# Reading a nanobody interface on carboxymuconolactone decarboxylase

The surface this nanobody covered on carboxymuconolactone decarboxylase was mostly helical, with exposed hydrophobic side chains among charged and polar ones. All structures and binding outcomes here were computer predictions, with nothing measured.

Target sequence: MKSTLNTFQTEAPDVAKAFDNLVEALKSTTGLDAKTKQLIYISMKASTGDSTSVFFHVKMAKKLGATREEIKDTILITLTVCGLKGVSSCLQTALDAYDND

Starting nanobody: QVQLVESGGGLVQAGGSLRLSCAASGRTSILFSVGWFRQAQGKEREFVATIILEIGDTYYTNSVKGRFTISRDDATNTVYLQMNSLKPEDTAIYYCAAEDLFGSVNPFKPDKYAYWGQGTQVTVSS

Predicted structure:
């Protein structure tokens, strides 16, 4: 019944705490605005074929003012990184997340 | 680290209502979602409801839509599950869980949740 992430928390609590601190620090940086950070996150996740994460992050980006064309471009630029993997796994999902309320 | 404490379970007659609470403390700024899962005797833990904290979107399993409402109070870091029109098949241990932002997210899958409460029993009698 344990999850792999719960096992990490229980077996290496100091390392897990340090990782949580890193995540919070990255959320707090100001070199990019929140919309731009989300678009970059979407590209990184699309490059790995993670369509579920793309779905939710597109909804977050839309709430921050991202346009449908910005979401589309965010997926399309992965073609130069991972071939068709990002587009085939994530383009329809990203546009559906944007269009579906 | 995030700690989650559920409350509000109990025994109720069919058709009745309960409100479950999940109080979160610790490093809550890194959380993506807070959800409720339930486990009936002899069954696997199943998704009930979740709220995506940054955007407020809510999702429900089909069997509870229209009867259960998940909500949050930002000031107190508390998430609620209002359970109306309860049925005997809703009898289960209800767990609050929190999904963090790192890695892949999937608020419908229990294996994506790093933090879990100890559970609160809900028993619905006929």
């Amino acid at each position: 019944m344990k999850s792999t992430l719960n096992t990490f928390q229980t077996e290496a609590p100091d390392v897990a705490k340090a990782f949580d601190n890193l995540v919070e620090a990255l959320k707090s940086t100001t070199g990019l605005d929140a919309k731009t950070k989300q678009l970059i996150y979407i590209s990184m996740k699309a490059s790995t074929g993670d369509s579920t994460s793309v779905f939710f992050h597109v909804k977050m980006a839309k709430k921050l003012g991202a346009t449908r064309e910005e979401i589309k471009d965010t997926i399309l630029i992965t073609l130069t990184v991972c071939g068709l993997k990002g587009v085939s796994s994530c383009l329809q999902t990203a546009l559906d997340a944007y269009d579906n309320d | 680290q995030v700690q989650l404490v559920e409350s509000g379970g109990g025994l109720v007659q069919a058709g009745g209502s309960l409100r479950l609470s999940c109080a979160a403390s610790g490093r809550t700024s890194i959380l993506f979602s807070v959800g409720w899962f339930r486990q009936a005797q002899g069954k696997e833990r199943e998704f009930v409801a979740t709220i995506i904290l940054e955007i407020g979107d809510t999702y429900y399993t089909n069997s509870v839509k229209g009867r259960f409402t998940i909500s949050r109070d930002d000031a107190t870091n508390t998430v609620y599950l209002q359970m109306n029109s309860l049925k005997p098949e809703d009898t289960a241990i209800y767990y609050c869980a929190a999904e963090d932002l790192f890695g892949s997210v999937n608020p419908f899958k229990p294996d994506k949740y790093a933090y879990w409460g100890q559970g609160t029993q809900v028993t619905v009698s006929s």

Numbering runs sequentially along each chain, without an antibody scheme. Replacements always refer to the binder. Each design was built on the reference, meaning the best so far, and compared with it.

## CDR2 and CDR3 along the helical face

With E54V+D111G+A114S, predicted binding strength shrank sharply. E54 had rested on target M60 and A114 on target L5, while D111 only grazed target S3. The variant had no reliable pose, so the loss could not be traced to one replacement.

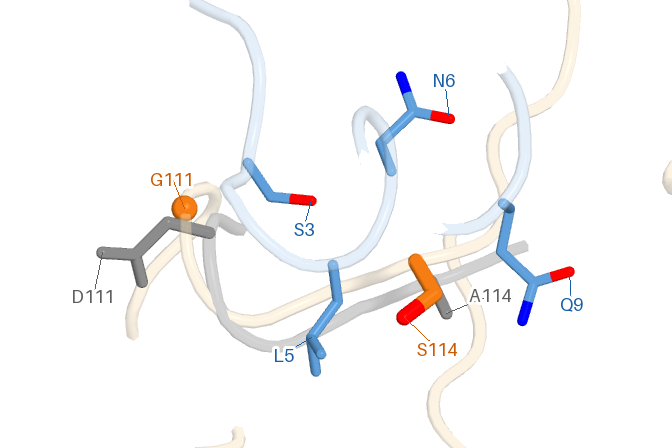
A114S and D111G near target S3, L5, N6 and Q9, with old side chains gray, new ones orange and target residues blue. Dashes in these pictures mark polar contacts in a single prediction; a bond that most other predictions lack is treated as absent in the text.

The binder with F102Y+V105D was predicted to outbind the reference and took its place. V105 had lain against target S53 and F56, whereas D105 hydrogen-bonded to target Y41, S53 and H57. That cluster of donors plausibly suited a carboxylate better than a hydrocarbon. Position 102 also shifted from target V23 to Y41 and H57.

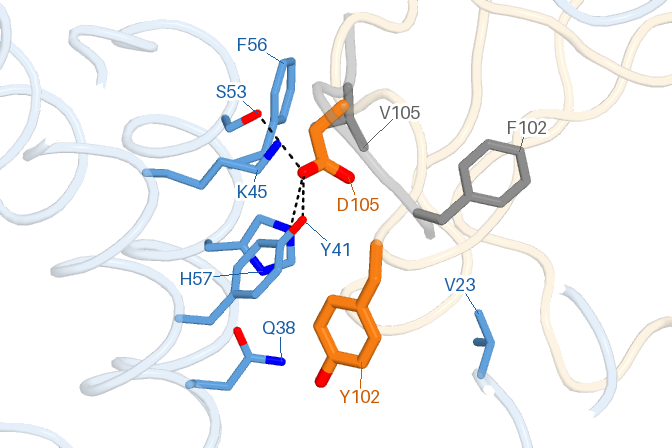
V105D and F102Y with target V23, Y41, S53, F56 and H57.

The Y59E+P107W design was expected to bind far less tightly and could not be placed confidently. Both original residues had touched target F56, and Y59 also reached target F55. A charge beside those rings, or tryptophan's bulk in place of proline, could have spoiled the fit.

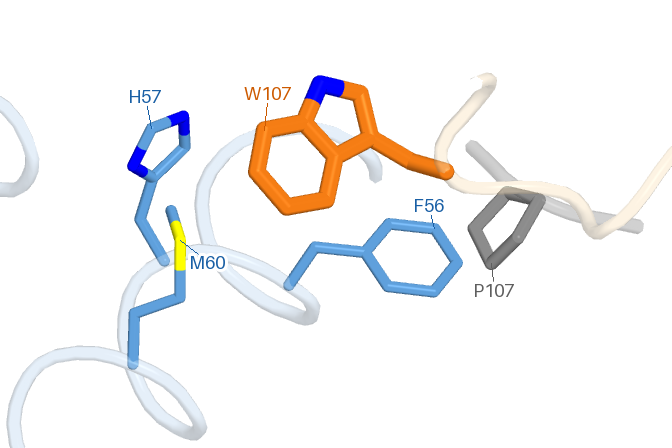
P107W beside target F56, H57 and M60.

## The three loops and their helical partners

For I55S+Y102K+Y115L, modelled binding fell steeply, leaving no dependable pose. I55 had leaned on target K59, M60 and K63, Y102 on target Y41 and H57, and Y115 had hydrogen-bonded to target Q9 and D20. Both rings and much of the isoleucine's greasy surface disappeared together.

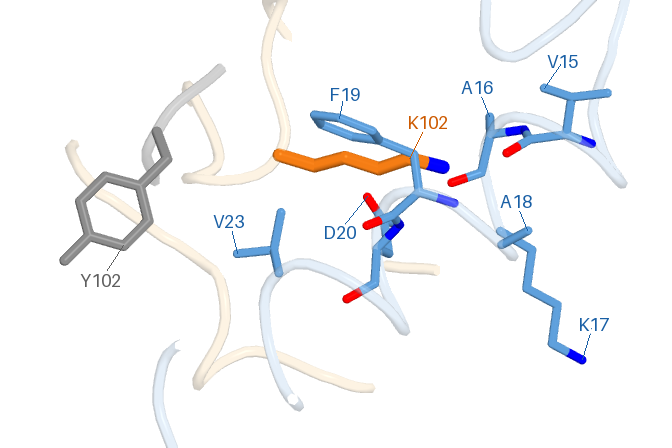
Y102K laid onto the earlier pose, near target F19, D20 and V23.

The binder with S29P+F108L+Y115A fell far short of the reference in predicted binding, and its placement was uncertain. S29 had hydrogen-bonded to target E24 and K27, and proline lacks both its hydroxyl and its backbone NH. The design also gave up F108's ring against target F56 and Y115's hydrogen bonds.

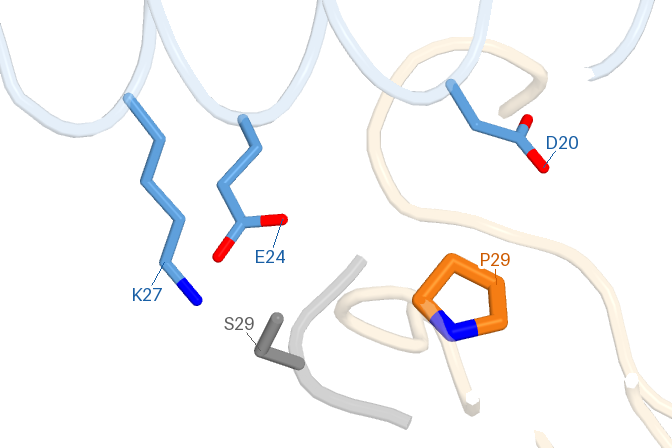
S29P laid onto the earlier pose, with target D20, E24 and K27.

I52Y+I55V+Y113F gave a much looser predicted binder with no trustworthy pose. I52 had packed against target F56, so tyrosine may have crowded it, while valine shortened the reach toward target M60. Y113 had bonded to target S3 through its backbone, which phenylalanine could in principle preserve.

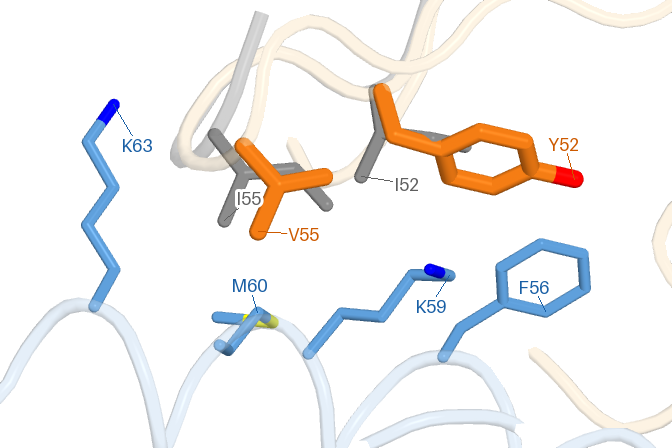
I55V and I52Y facing target F56, K59, M60 and K63.

## Around target Y41, H57 and K59

With Y102F+K112N, predicted binding held about level, and the reference stayed. F102 packed against target V23 and Y41, while position 112 barely reached target L5 either way. The hydroxyl at 102 looked dispensable here, suggesting that V105D had supplied most of the earlier gain.

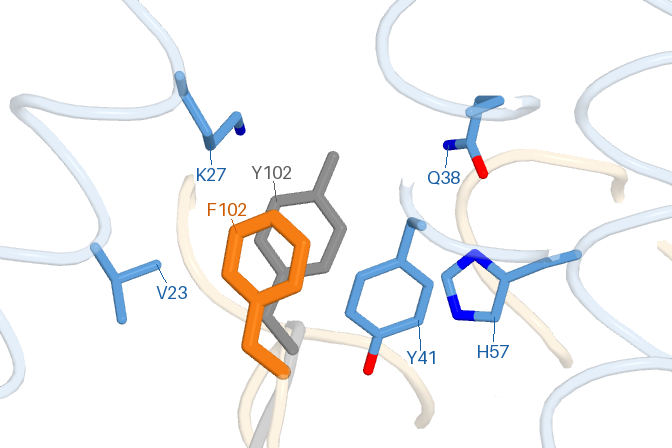
Y102F among target V23, Y41 and H57.

The binder with D57E+D105E+P110A outbound the reference in the prediction and was carried forward. E57 formed a salt bridge with target K59, which D57 had only brushed. E105 kept the hydrogen bonds to target Y41, S53 and H57 and added packing on Y41, while binder G103 gained a backbone bond to target K45. Position 110 stayed peripheral. Glutamate's longer reach probably helped, though neither site was tested alone.

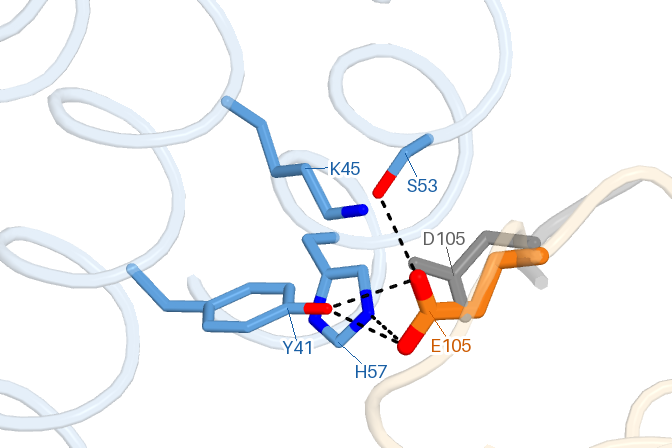
D105E with target Y41, K45, S53 and H57.

The Y102L+E105D design was predicted to bind less tightly. D105 kept the same partners as E105, but G103 lost its bond to target K45, and L102 touched target V23 and Y41 without reaching H57. The shorter acid or the missing ring may have altered how the loop sat.

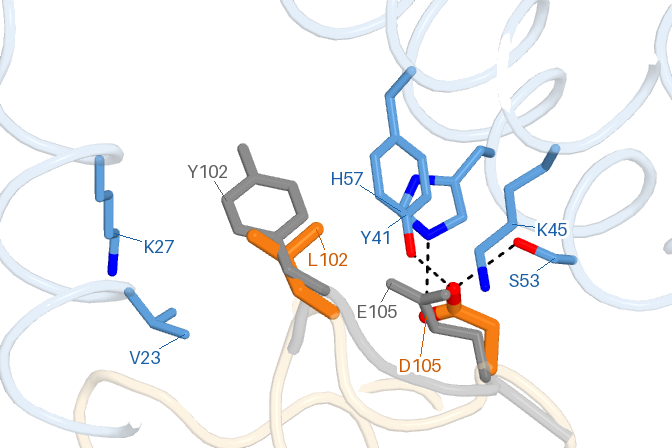
E105D and Y102L near target V23, Y41, K45 and H57.

For E57D+N106D, computed binding strength persisted, so the reference was kept. D57 lost the salt bridge to target K59 and sat near the like-charged target D101, while D106 packed on target T52 as asparagine had. The bridge therefore seemed to matter little, pointing toward D105E as the likelier source of the previous gain.

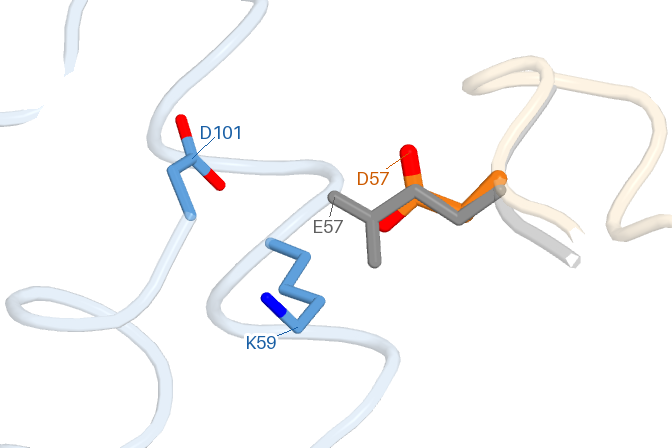
E57D with target K59 and D101.

## Target F56 and its surroundings

The binder with G103D+F108Y badly underperformed the reference in predicted binding and found no convincing pose. G103 had brought its backbone up to target K45, perhaps leaving little room for a side chain. F108Y meanwhile added a polar hydroxyl to a ring that had contacted target F56.

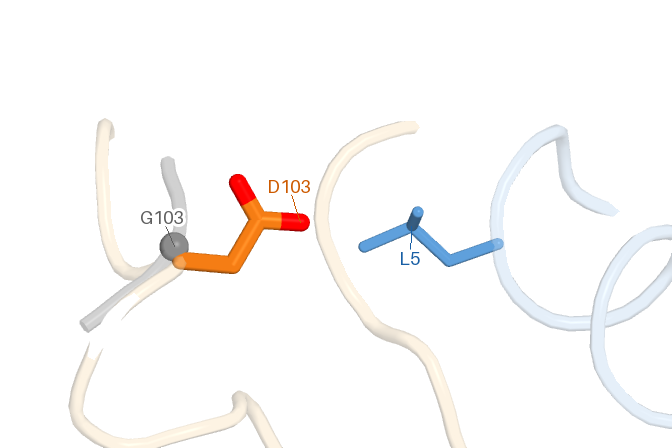
G103D with target L5.

The I55Q+E105T variant was modelled as binding far more weakly, with its position unresolved. Threonine lacked the charge and reach E105 had offered target Y41, S53 and H57. Glutamine put a polar amide where I55 had covered target M60 and K59.

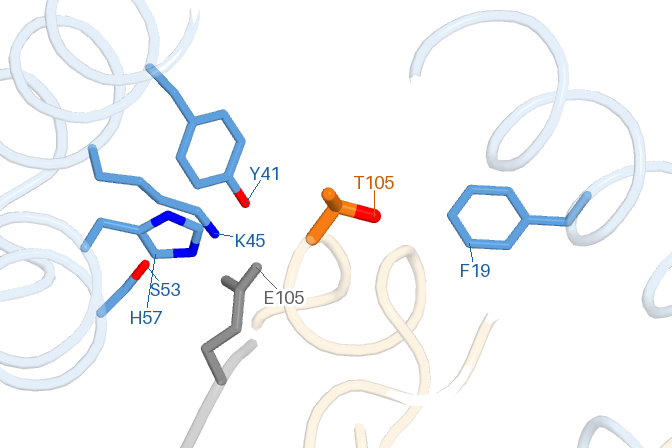
E105T laid onto the earlier pose, with target Y41, K45, S53 and H57.

With Y59E+F108W+Y113H, predicted strength dropped heavily and no firm pose emerged. Y59 and F108 had both met target F56, so this design charged one contact and enlarged another. Y113's backbone bond to target S3 offered no obvious explanation.

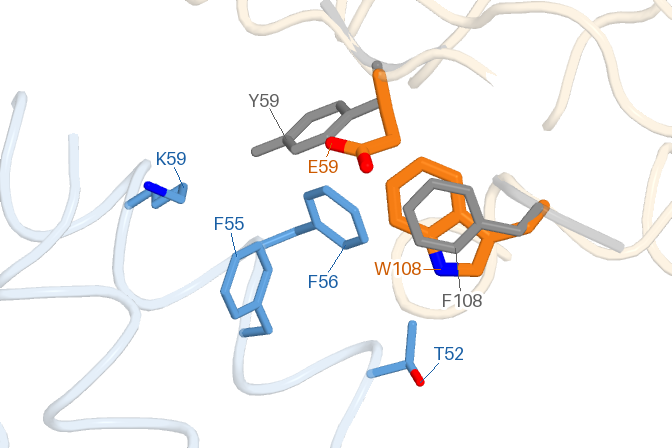
F108W and Y59E laid onto the earlier pose, around target T52, F55, F56 and K59.

The binder with E54G+Y59K trailed the reference by a wide predicted margin and could not be positioned reliably. Glycine removed the side chain lying on target M60. Like glutamate before it, lysine replaced Y59's ring beside target F55 and F56, hinting that neither charge suited the spot, although other replacements always came along.

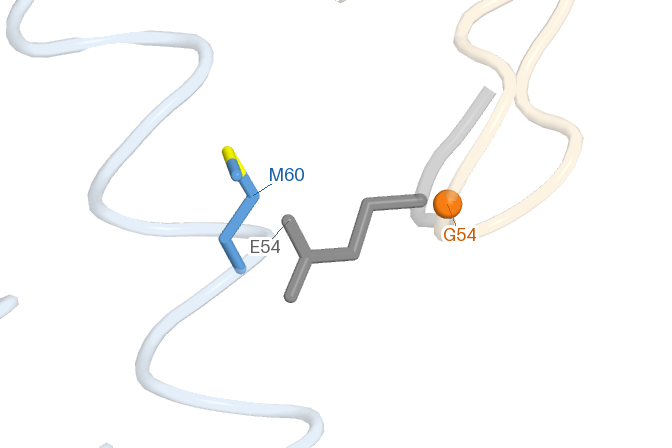
E54G laid onto the earlier pose, beside target M60.

## The target's N-terminal helices and the M60 edge

The D100M+D111E design was predicted to bind more tightly and became the reference. D100 had sat close to target D20, and although M100 made no steady contact, removing that repulsion plausibly helped. E111 lost D111's bonds to target T4 and L5, so its own contacts did not explain the gain. Binder R27 gained a salt bridge to target E24, and Y102 now lay away from target Y41, against L5, F19, D20 and V23.

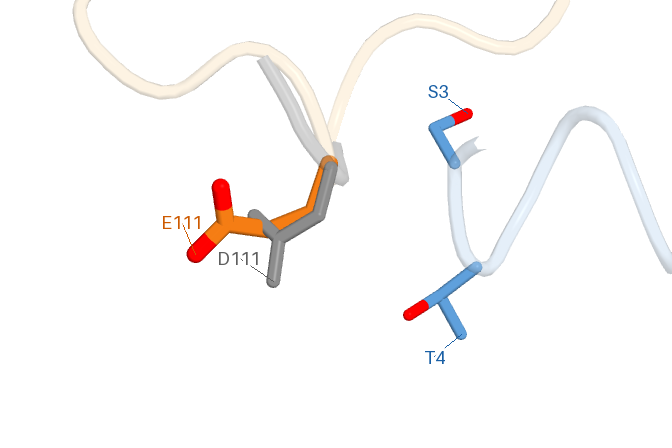
D111E near target S3 and T4.

For Y102Q+N106D+Y115R, expected binding strength shrank greatly. Both tyrosines had hydrogen-bonded to target Q9 and D20. Q102 merely skimmed target L5 and F19, and R115 kept only packing on Q9. D106 still touched target T52 and had been tolerated earlier, making the lost tyrosines the likelier cause.

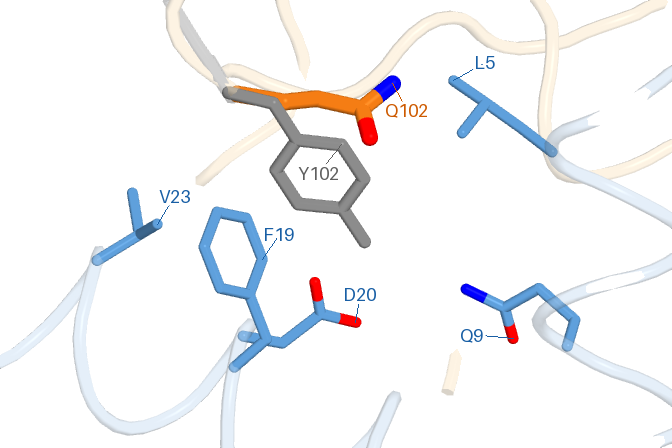
Y102Q with target L5, Q9, F19, D20 and V23.

The binder with S29Y+I55F+S104F came out far below the reference in computed binding, without a credible pose. Aromatic rings replaced S29 beside target E24 and K27, I55 beside K59 and M60, and S104 at the fringe of Y41, K45 and D50. Crowding at any of these was possible.

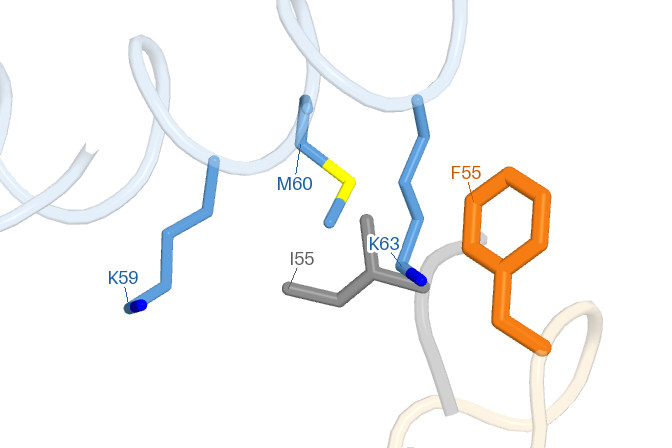
I55F beside target K59, M60 and K63.

The I30T+F32I variant was predicted to bind much less tightly. I30 had packed on target D20, V23 and E24, but T30 kept only E24. F32 had spanned target F56 and M60, whereas I32 scarcely reached M60. Lost hydrophobic coverage was the natural reading.

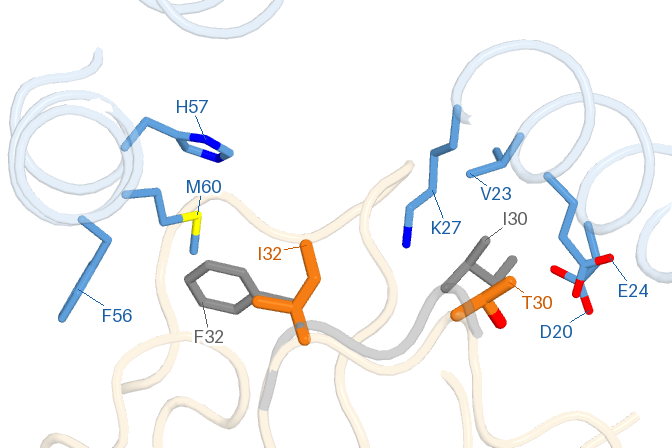
I30T and F32I with target D20, V23, E24, F56 and M60.

## The whole interface

The best design carried D57E+D100M+F102Y+V105E+P110A+D111E. It had a confidently modelled interface and far better predicted binding than the start.

Final nanobody: QVQLVESGGGLVQAGGSLRLSCAASGRTSILFSVGWFRQAQGKEREFVATIILEIGETYYTNSVKGRFTISRDDATNTVYLQMNSLKPEDTAIYYCAAEMLYGSENPFKAEKYAYWGQGTQVTVSS

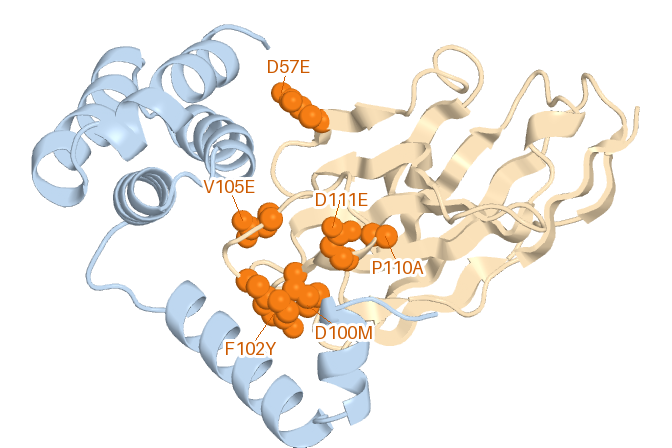
The final complex, with target pale blue, binder pale orange and side chains differing from the start as orange spheres.

The predictions favored an acid at binder position 105, probably glutamate, facing target S53 and H57 near Y41. They favored an aromatic at 102, glycine at 103, and Y115 toward target Q9 and D20. An uncharged residue at 100 seemed preferable to an acid beside D20.

Target F56 and M60 appeared to want close-fitting nonpolar cover from binder F32, I52, I55, Y59, P107 and F108, with I30 covering target V23 and S29 bonding to target E24. Positions 57, 106 and 112 looked more forgiving. Since every design combined replacements, these single-site preferences remained inferences. The predictions argued mainly against adding charge or bulk around target F56, trimming the hydrophobic contacts, and removing the rings at binder 102 and 115.